# Fitting a nanobody to a TnsA endonuclease domain

A tyrosine sits in a loop just past a helix, with a histidine and an asparagine before it and aspartates close behind. This is the heart of our site on a bacterial TnsA endonuclease N-terminal domain-containing protein. Every structure here is predicted, and every verdict on binding is computed from those structures rather than measured.

Target: MVINFFAEQCQSQTNQIKFGICDDPSPSKHPAYIDKENSHKWIAIVENNQGIAVVFTAIDNCIEILRPDGKMSSRCDCMLTYDSKIIFVELKERNYKNSEWIEDGDRQLRKTIEVFKHNYDLTDYKSKKAYIANRKKPHFQYSHKERMQKFRNDTGVRLSIENIIRIP

Starting nanobody: EVQLVESGGGLVQAGGSLGLSCSASGLILGRPATGWYRQAPGKQREFVARINQPGLTRYADTVKGRFTISRDNAKNTVYLQMNSLKPEDTAVYYCSSKAGYEGRYWGQGTLVTVSS

The predicted pose of the binder on its target:
């Protein structure tokens, strides 16, 4: 089955210089969304200093991704696309002393990228990045050359673990 | 059942133009990566052109500027417009599309012959 990662009902667009990516913590699961007014809700911060038109696509809770056995696939929260570039984003609200959130985010991003490659040719993008952003660590700086190199070697995508996403 | 069908192949003089079409049943073309490959006698199949949603295109260096890939969602069809054809473009042209976990589907091919 072909998965449409560009379903219009899951997309929104902005050229704001700065905006946030949010995921509301409610009993009902809703897709992630972008916001320009309530910075206290932002899990990830997007710095778009050139005001480039950016397409936001909600993935989790919007795009149905099933495994061949009919069960739901692990997936990241959303992605950003602009100028033939793509950024996959996983949002976390976990305590940093438990490194489980990094492993979970890594797995969710890897699975999403794998499914994307079954439907699209990722090599056609000029830049391919992934972010794990944690609201509980808004200034977290994480340098992990072995993880980043392995992620790049396995997926072709450059991983960052930080909550500020810089465009371009 | 997924089927891809190419059409528009034929004989054309060098410098001429020819348009190929790929239509499908059981698959929406252009949502997944859909493209054209070709195989000349005695040679390996080679990439020609590819289109992705949202319209991102890629071309082999040997065809850039001469060939244009496009799609028509209403007709579920992907096109390859070939201009300034050369004898080296002679090949069987195959349409191909990714289909998620099912892998990749191929058409049966359409022959393009470019005479000098």
């Amino acid at each position: 089955m072909v998965i449409n990662f560009f379903a219009e009902q899951c997309q929104s667009q902005t050229n704001q210089i700065k905006f946030g990516i949010c995921d509301d913590p409610s009993p009902s699961k809703h897709p992630a969304y972008i916001d320009k007014e309530n910075s206290h809700k932002w899990i990830a911060i997007v710095e778009n200093n050139q005001g480039i038109a950016v397409v936001f696509t909600a993935i989790d809770n919007c795009i149905e991704i099933l495994r061949p056995d009919g069960k739901m696939s692990s997936r990241c929260d959303c992605m950003l696309t602009y100028d033939s570039k793509i950024i996959f984003v996983e949002l976390k609200e976990r305590n940093y002393k438990n490194s489980e959130w990094i492993e979970d985010g890594d797995r969710q991003l890897r699975k999403t990228i794998e499914v994307f490659k079954h439907n699209y040719d990722l090599t056609d993008y000029k830049s391919k990045k992934a972010y794990i952003a944690n609201r509980k660590k808004p200034h977290f700086q994480y340098s992990h050359k072995e993880r980043m190199q392995k992620f790049r070697n396995d997926t072709g995508v450059r991983l960052s673990i930080e909550n500020i996403i810089r465009i371009p | 059942e997924v089927q891809l069908v190419e059409s528009g192949g034929g004989l054309v003089q060098a410098g001429g133009s020819l348009g190929l079409s790929c239509s499908a049943s059981g698959l929406i073309l252009g949502r997944p990566a859909t493209g054209w490959y070709r195989q000349a006698p005695g040679k390996q199949r080679e990439f020609v052109a590819r289109i992705n949603q949202p319209g991102l295109t890629r071309y082999a260096d040997t065809v850039k500027g001469r060939f244009t890939i496009s799609r028509d969602n209403a007709k579920n069809t992907v096109y390859l417009q070939m201009n300034s054809l050369k004898p080296e473009d002679t090949a069987v042209y195959y349409c191909s599309s990714k289909a998620g976990y099912e892998g990749r589907y191929w058409g049966q091919g359409t022959l393009v012959t470019v005479s000098s």

Numbering runs sequentially along each chain, without an antibody scheme. Each round modifies the best design so far, the template. Replacements are always in the binder.

## Round 1: arginine 31 to tyrosine

Basically, this replacement pushes predicted binding downward. Arg31, in CDR1, rests against the target's Asn4. The tyrosine variant has no reliable docking position, so its contacts cannot tell us why.

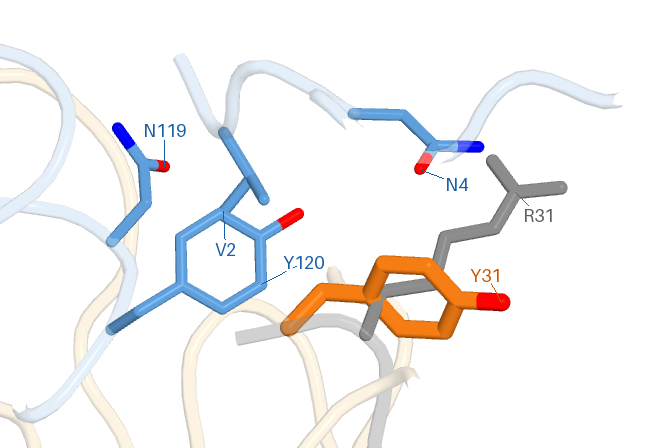
Arginine 31 (gray) to tyrosine (orange), overlaid on the template's pose near target Val2, Asn4 and Tyr120 (blue). Here and below, any dashes link polar atoms that lie close in one sampled model; the text follows the consensus of the predictions, so the two can differ.

## Round 2: arginine 31 to isoleucine, proline 32 to tyrosine

The binder takes both replacements, and what follows for modelled binding is impairment. Pro32 had nestled against the target's Val2 and Asn119. No trustworthy complex emerges, and either change could be responsible.

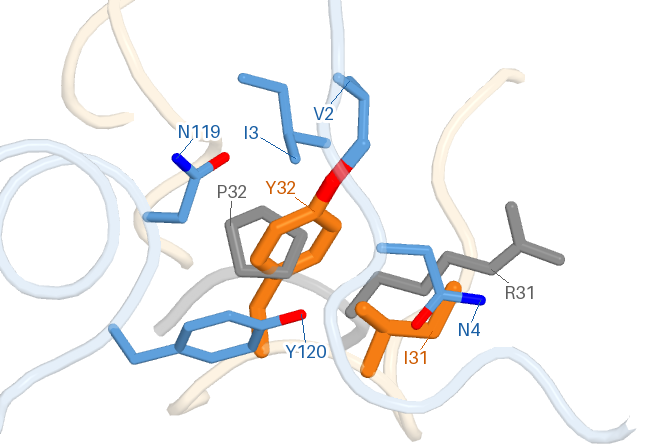
Arginine 31 to isoleucine and proline 32 to tyrosine, near target Val2, Asn4 and Asn119.

## Round 3: arginine 31 to proline

For the proline variant, we'd expect stronger binding than the template's. Pro31 keeps the contact with target Asn4, and its backbone now hydrogen-bonds to Tyr120. The binder's Pro32 leaves Asn119, while its Asn52 gains a bond to the Asp121 backbone. Proline's rigid ring may steady the loop. This becomes the template.

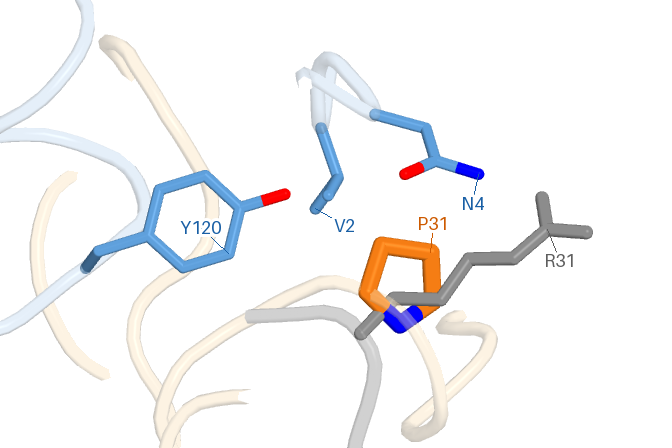
Arginine 31 to proline, beside target Val2, Asn4 and Tyr120.

## Round 4: tyrosine 101 to phenylalanine

With this replacement, the binder's predicted hold is essentially unchanged. Either CDR3 ring lies against the target's Pro68 and His118, so the hydroxyl seems dispensable. A salt bridge from binder Arg104 to target Asp121 disappears without evident cost. Tyr101 stays.

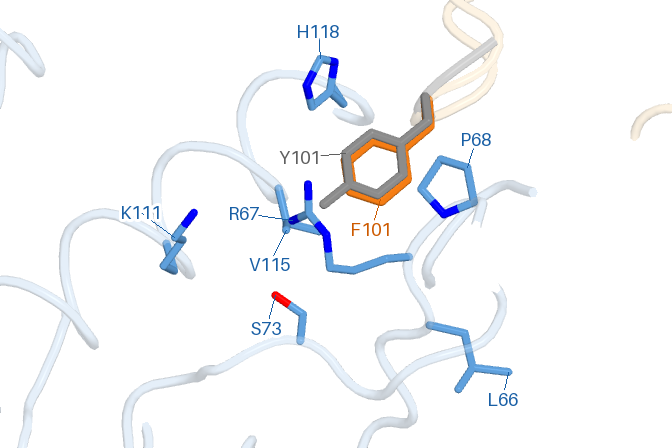
Tyrosine 101 to phenylalanine, near target Leu66, Pro68 and His118.

## Round 5: proline 32 to tyrosine, tyrosine 101 to valine

When this pair enters the template, computed binding is greatly weakened. Pro32 had touched target Val2, and Tyr101 had covered Pro68 and His118. The variant cannot be placed with confidence, and the blame cannot be divided.

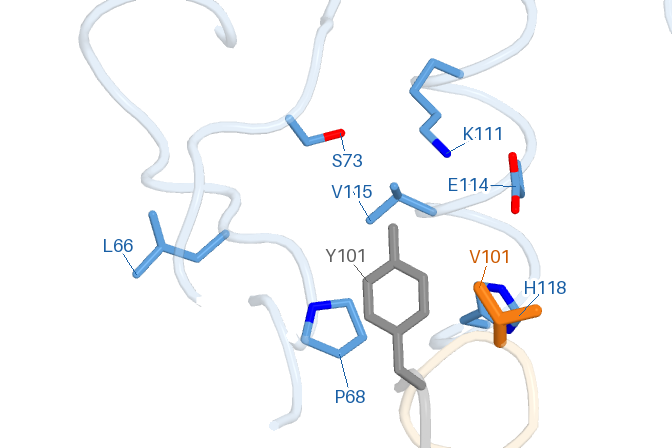
Tyrosine 101 to valine, overlaid on the template's pose near target Pro68 and His118.

## Round 6: lysine 98 to serine

Basically, serine sends predicted binding sharply downward. Lys98, in CDR3, stretches along the target's His118, Asn119 and Tyr120, hydrogen-bonds to the backbone of Lys117 and Tyr120, and pairs with Asp121. Serine, short and uncharged, presumably cannot do this work, and no convincing pose remains.

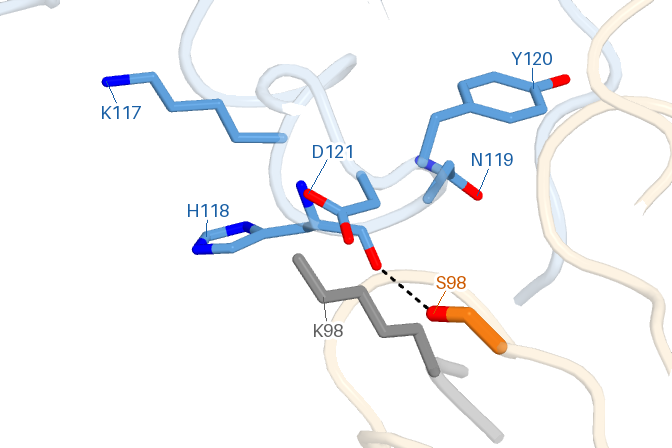
Lysine 98 to serine, beside the target stretch from Lys117 to Asp121.

## Round 7: tyrosine 101 to methionine

Methionine goes in, and the expected result is severely impaired binding. The docking becomes uncertain. Since phenylalanine is tolerated, the target's Pro68 and His118 probably want a flat aromatic face, which a flexible hydrophobic chain cannot offer.

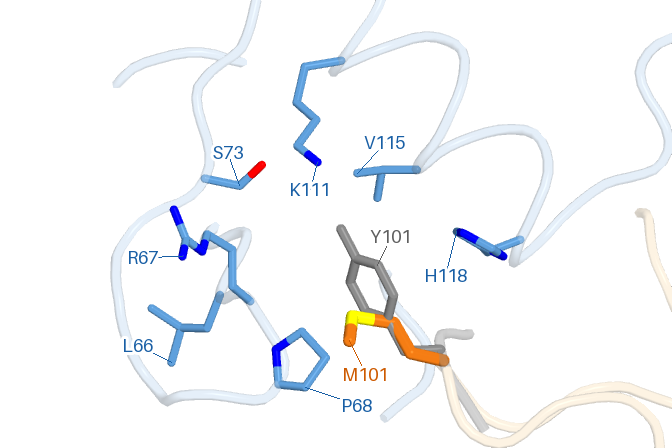
Tyrosine 101 to methionine, overlaid on the template's pose near target Pro68 and His118.

## Round 8: asparagine 52 to glutamine

For the glutamine variant, we'd expect much stronger binding than the template's. This CDR2 amide keeps its hydrogen bonds to the target's Asp124 and Asp121 backbone, and now also presses against Tyr120 and Asp121. The extra carbon may give a snugger fit. The gain comes even though binder Pro31 loses its bond to Tyr120, and binder Lys98 and Arg104 their salt bridges to Asp121. Gln52 is carried forward.

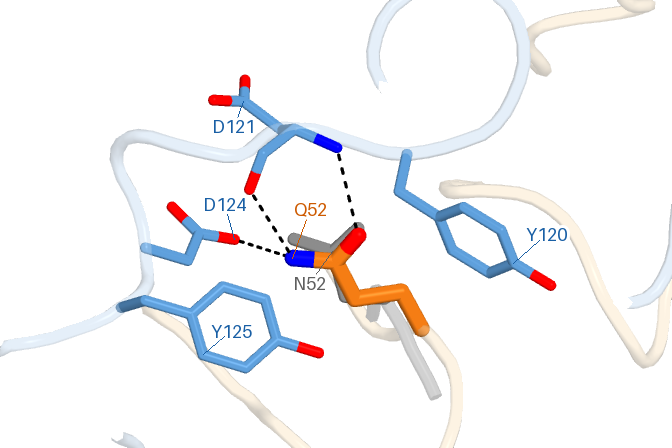
Asparagine 52 to glutamine, among target Tyr120, Asp121 and Asp124.

## Round 9: proline 31 to tyrosine, alanine 99 to glycine

With these replacements, the modelled hold tightens. Tyr31 keeps target Asn4, gives up Val2 and restores the backbone bond to Tyr120. Gly99, in CDR3, drops alanine's backbone bond to Met1 and only grazes the target. Elsewhere, binder Leu27 meets Val2, while Gln53 and Pro54 engage Tyr125.

Tyr31 hurt the prediction in round 1, so its surroundings apparently matter, but neither replacement can claim the credit alone. Both join the template.

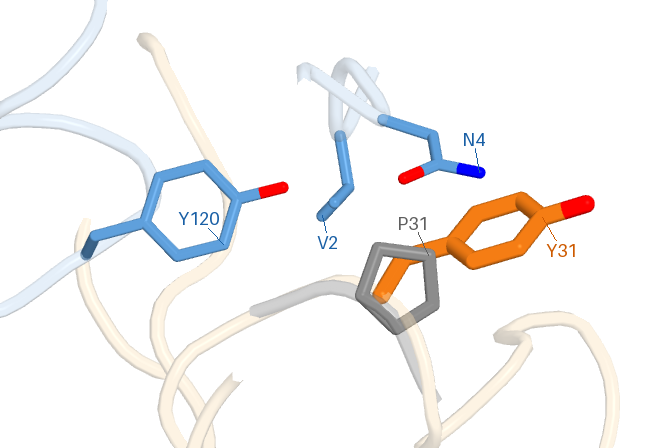
Proline 31 to tyrosine, beside target Val2, Asn4 and Tyr120.

## Round 10: glycine 100 to tyrosine

When tyrosine is introduced here, predicted binding is badly weakened. Gly100 bonds backbone to backbone with the target's His118, a close approach that may leave no room for a bulky ring. The variant finds no dependable pose.

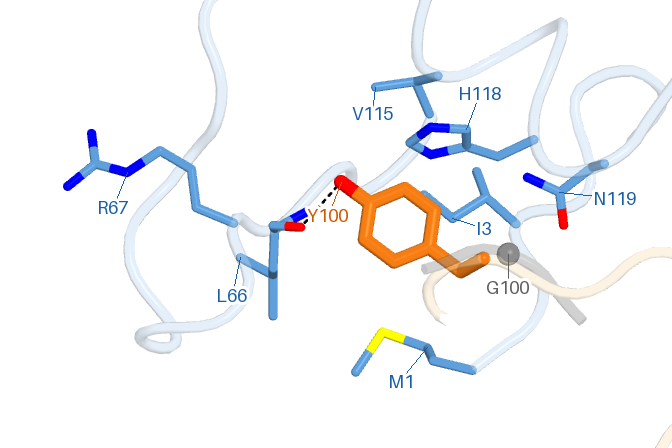
Glycine 100 to tyrosine, near target Met1, His118 and Asn119.

## Round 11: arginine 50 to histidine

Basically, histidine drives computed binding far downward. Arg50, in CDR2, forms salt bridges with the target's Asp121 and Asp124. Histidine, shorter and mostly neutral, merely touches Asp121. Binder Arg58 picks up a bridge to Asp121, evidently without compensating.

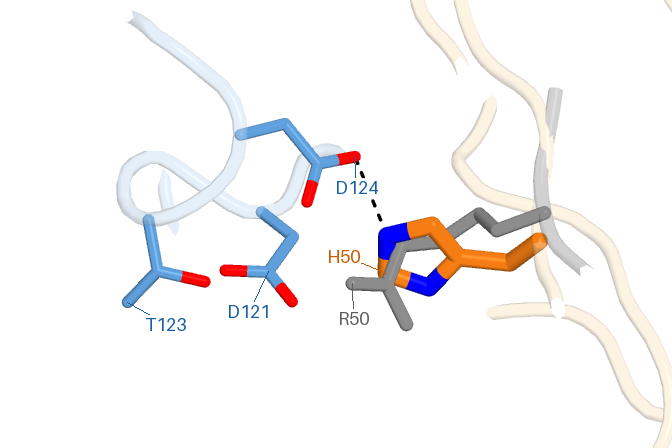
Arginine 50 to histidine, facing target Asp121 and Asp124.

## Round 12: arginine 50 to methionine

The binder receives methionine, and a large impairment in binding is predicted. Met50 leans on target Asp124 but cannot form salt bridges. Binder Arg58 again reaches Asp121, while Gln52 loses its bond to Asp124 and Leu56 its contact there. Together, these rounds suggest that position 50 needs a positive charge.

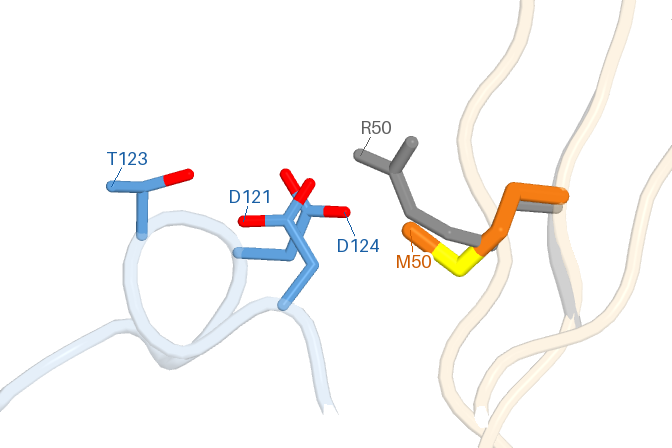
Arginine 50 to methionine, facing target Asp121 and Asp124.

## Round 13: tyrosine 31 to phenylalanine, glutamine 52 to asparagine

For this variant, we'd expect far weaker binding than the template's. Phe31 keeps the backbone bond and touches more of the target, adding Val2, Ile3 and Tyr120. Asn52 retains glutamine's partners, though binder Pro54 leaves Phe6 and Tyr125. These contacts hardly explain so large a drop. Round 8 casts suspicion on asparagine, but neither change is isolated here.

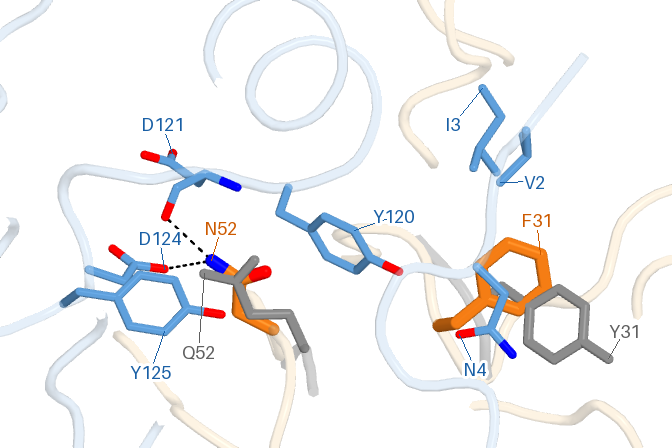
Tyrosine 31 to phenylalanine and glutamine 52 to asparagine, near target Asn4, Tyr120 and Asp124.

## Round 14: lysine 98 to serine, glycine 100 to leucine

With this pair, the predicted hold loosens drastically. Both original residues hydrogen-bond to the target's backbone around His118, and the variant has no credible placement. Ser98 was damaging alone on an earlier template, so leucine's share is unknown.

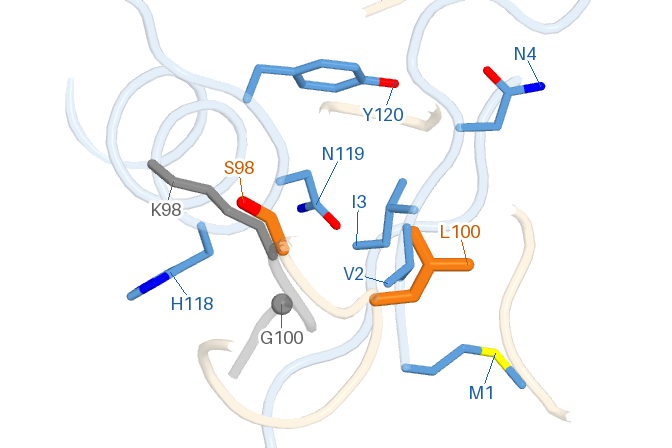
Lysine 98 to serine and glycine 100 to leucine, overlaid on the template's pose near target His118, Asn119 and Tyr120.

## Round 15: proline 32 to histidine, glycine 99 to leucine

When these enter the template, modelled binding is much weakened. His32 trades contact with target Val2 for a hydrogen bond to Asn119, and Leu99 only brushes the surface. Binder Leu27 leaves Val2, and Gln52 and Lys98 stop pressing on Tyr120. Either replacement may have nudged the loops out of position.

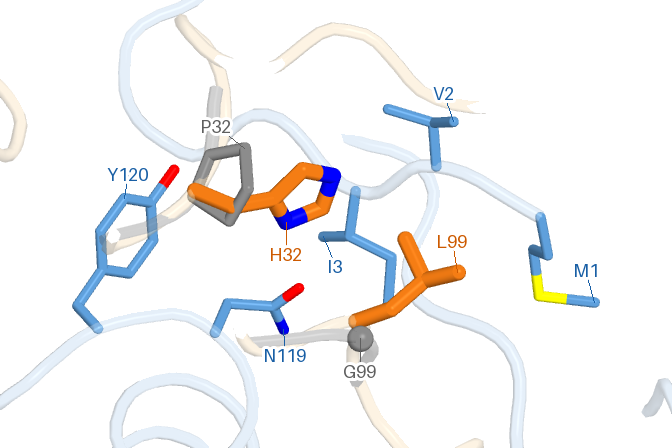
Proline 32 to histidine and glycine 99 to leucine, near target Val2, Asn119 and Tyr120.

## What this target wants

The best design comes from round 9. It carries Tyr31, Gln52 and Gly99, and is predicted to bind far better than the start, through a confidently modelled interface.

Final nanobody: EVQLVESGGGLVQAGGSLGLSCSASGLILGYPATGWYRQAPGKQREFVARIQQPGLTRYADTVKGRFTISRDNAKNTVYLQMNSLKPEDTAVYYCSSKGGYEGRYWGQGTLVTVSS

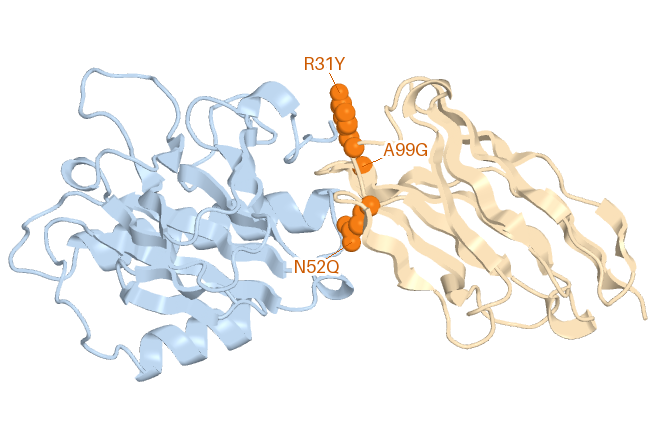
The final complex, with the target pale blue, the binder pale orange and the changed side chains as orange spheres.

Facing the target's Asp121 and Asp124, the predictions favor positively charged arginine at binder position 50 and glutamine's longer amide at 52, with Arg58 alongside. Around the target's His118, they favor a long lysine at 98, glycine at 100 for close backbone pairing, and an aromatic ring at 101 that also covers Pro68.

Position 31 depends on context: proline helps the starting design, whereas tyrosine comes out ahead only alongside Gln52 and Gly99. Pro32 looks worth keeping, though it is never replaced alone. The predictions argue against removing the charge at 50, shortening 98, crowding 100 or giving up the ring at 101.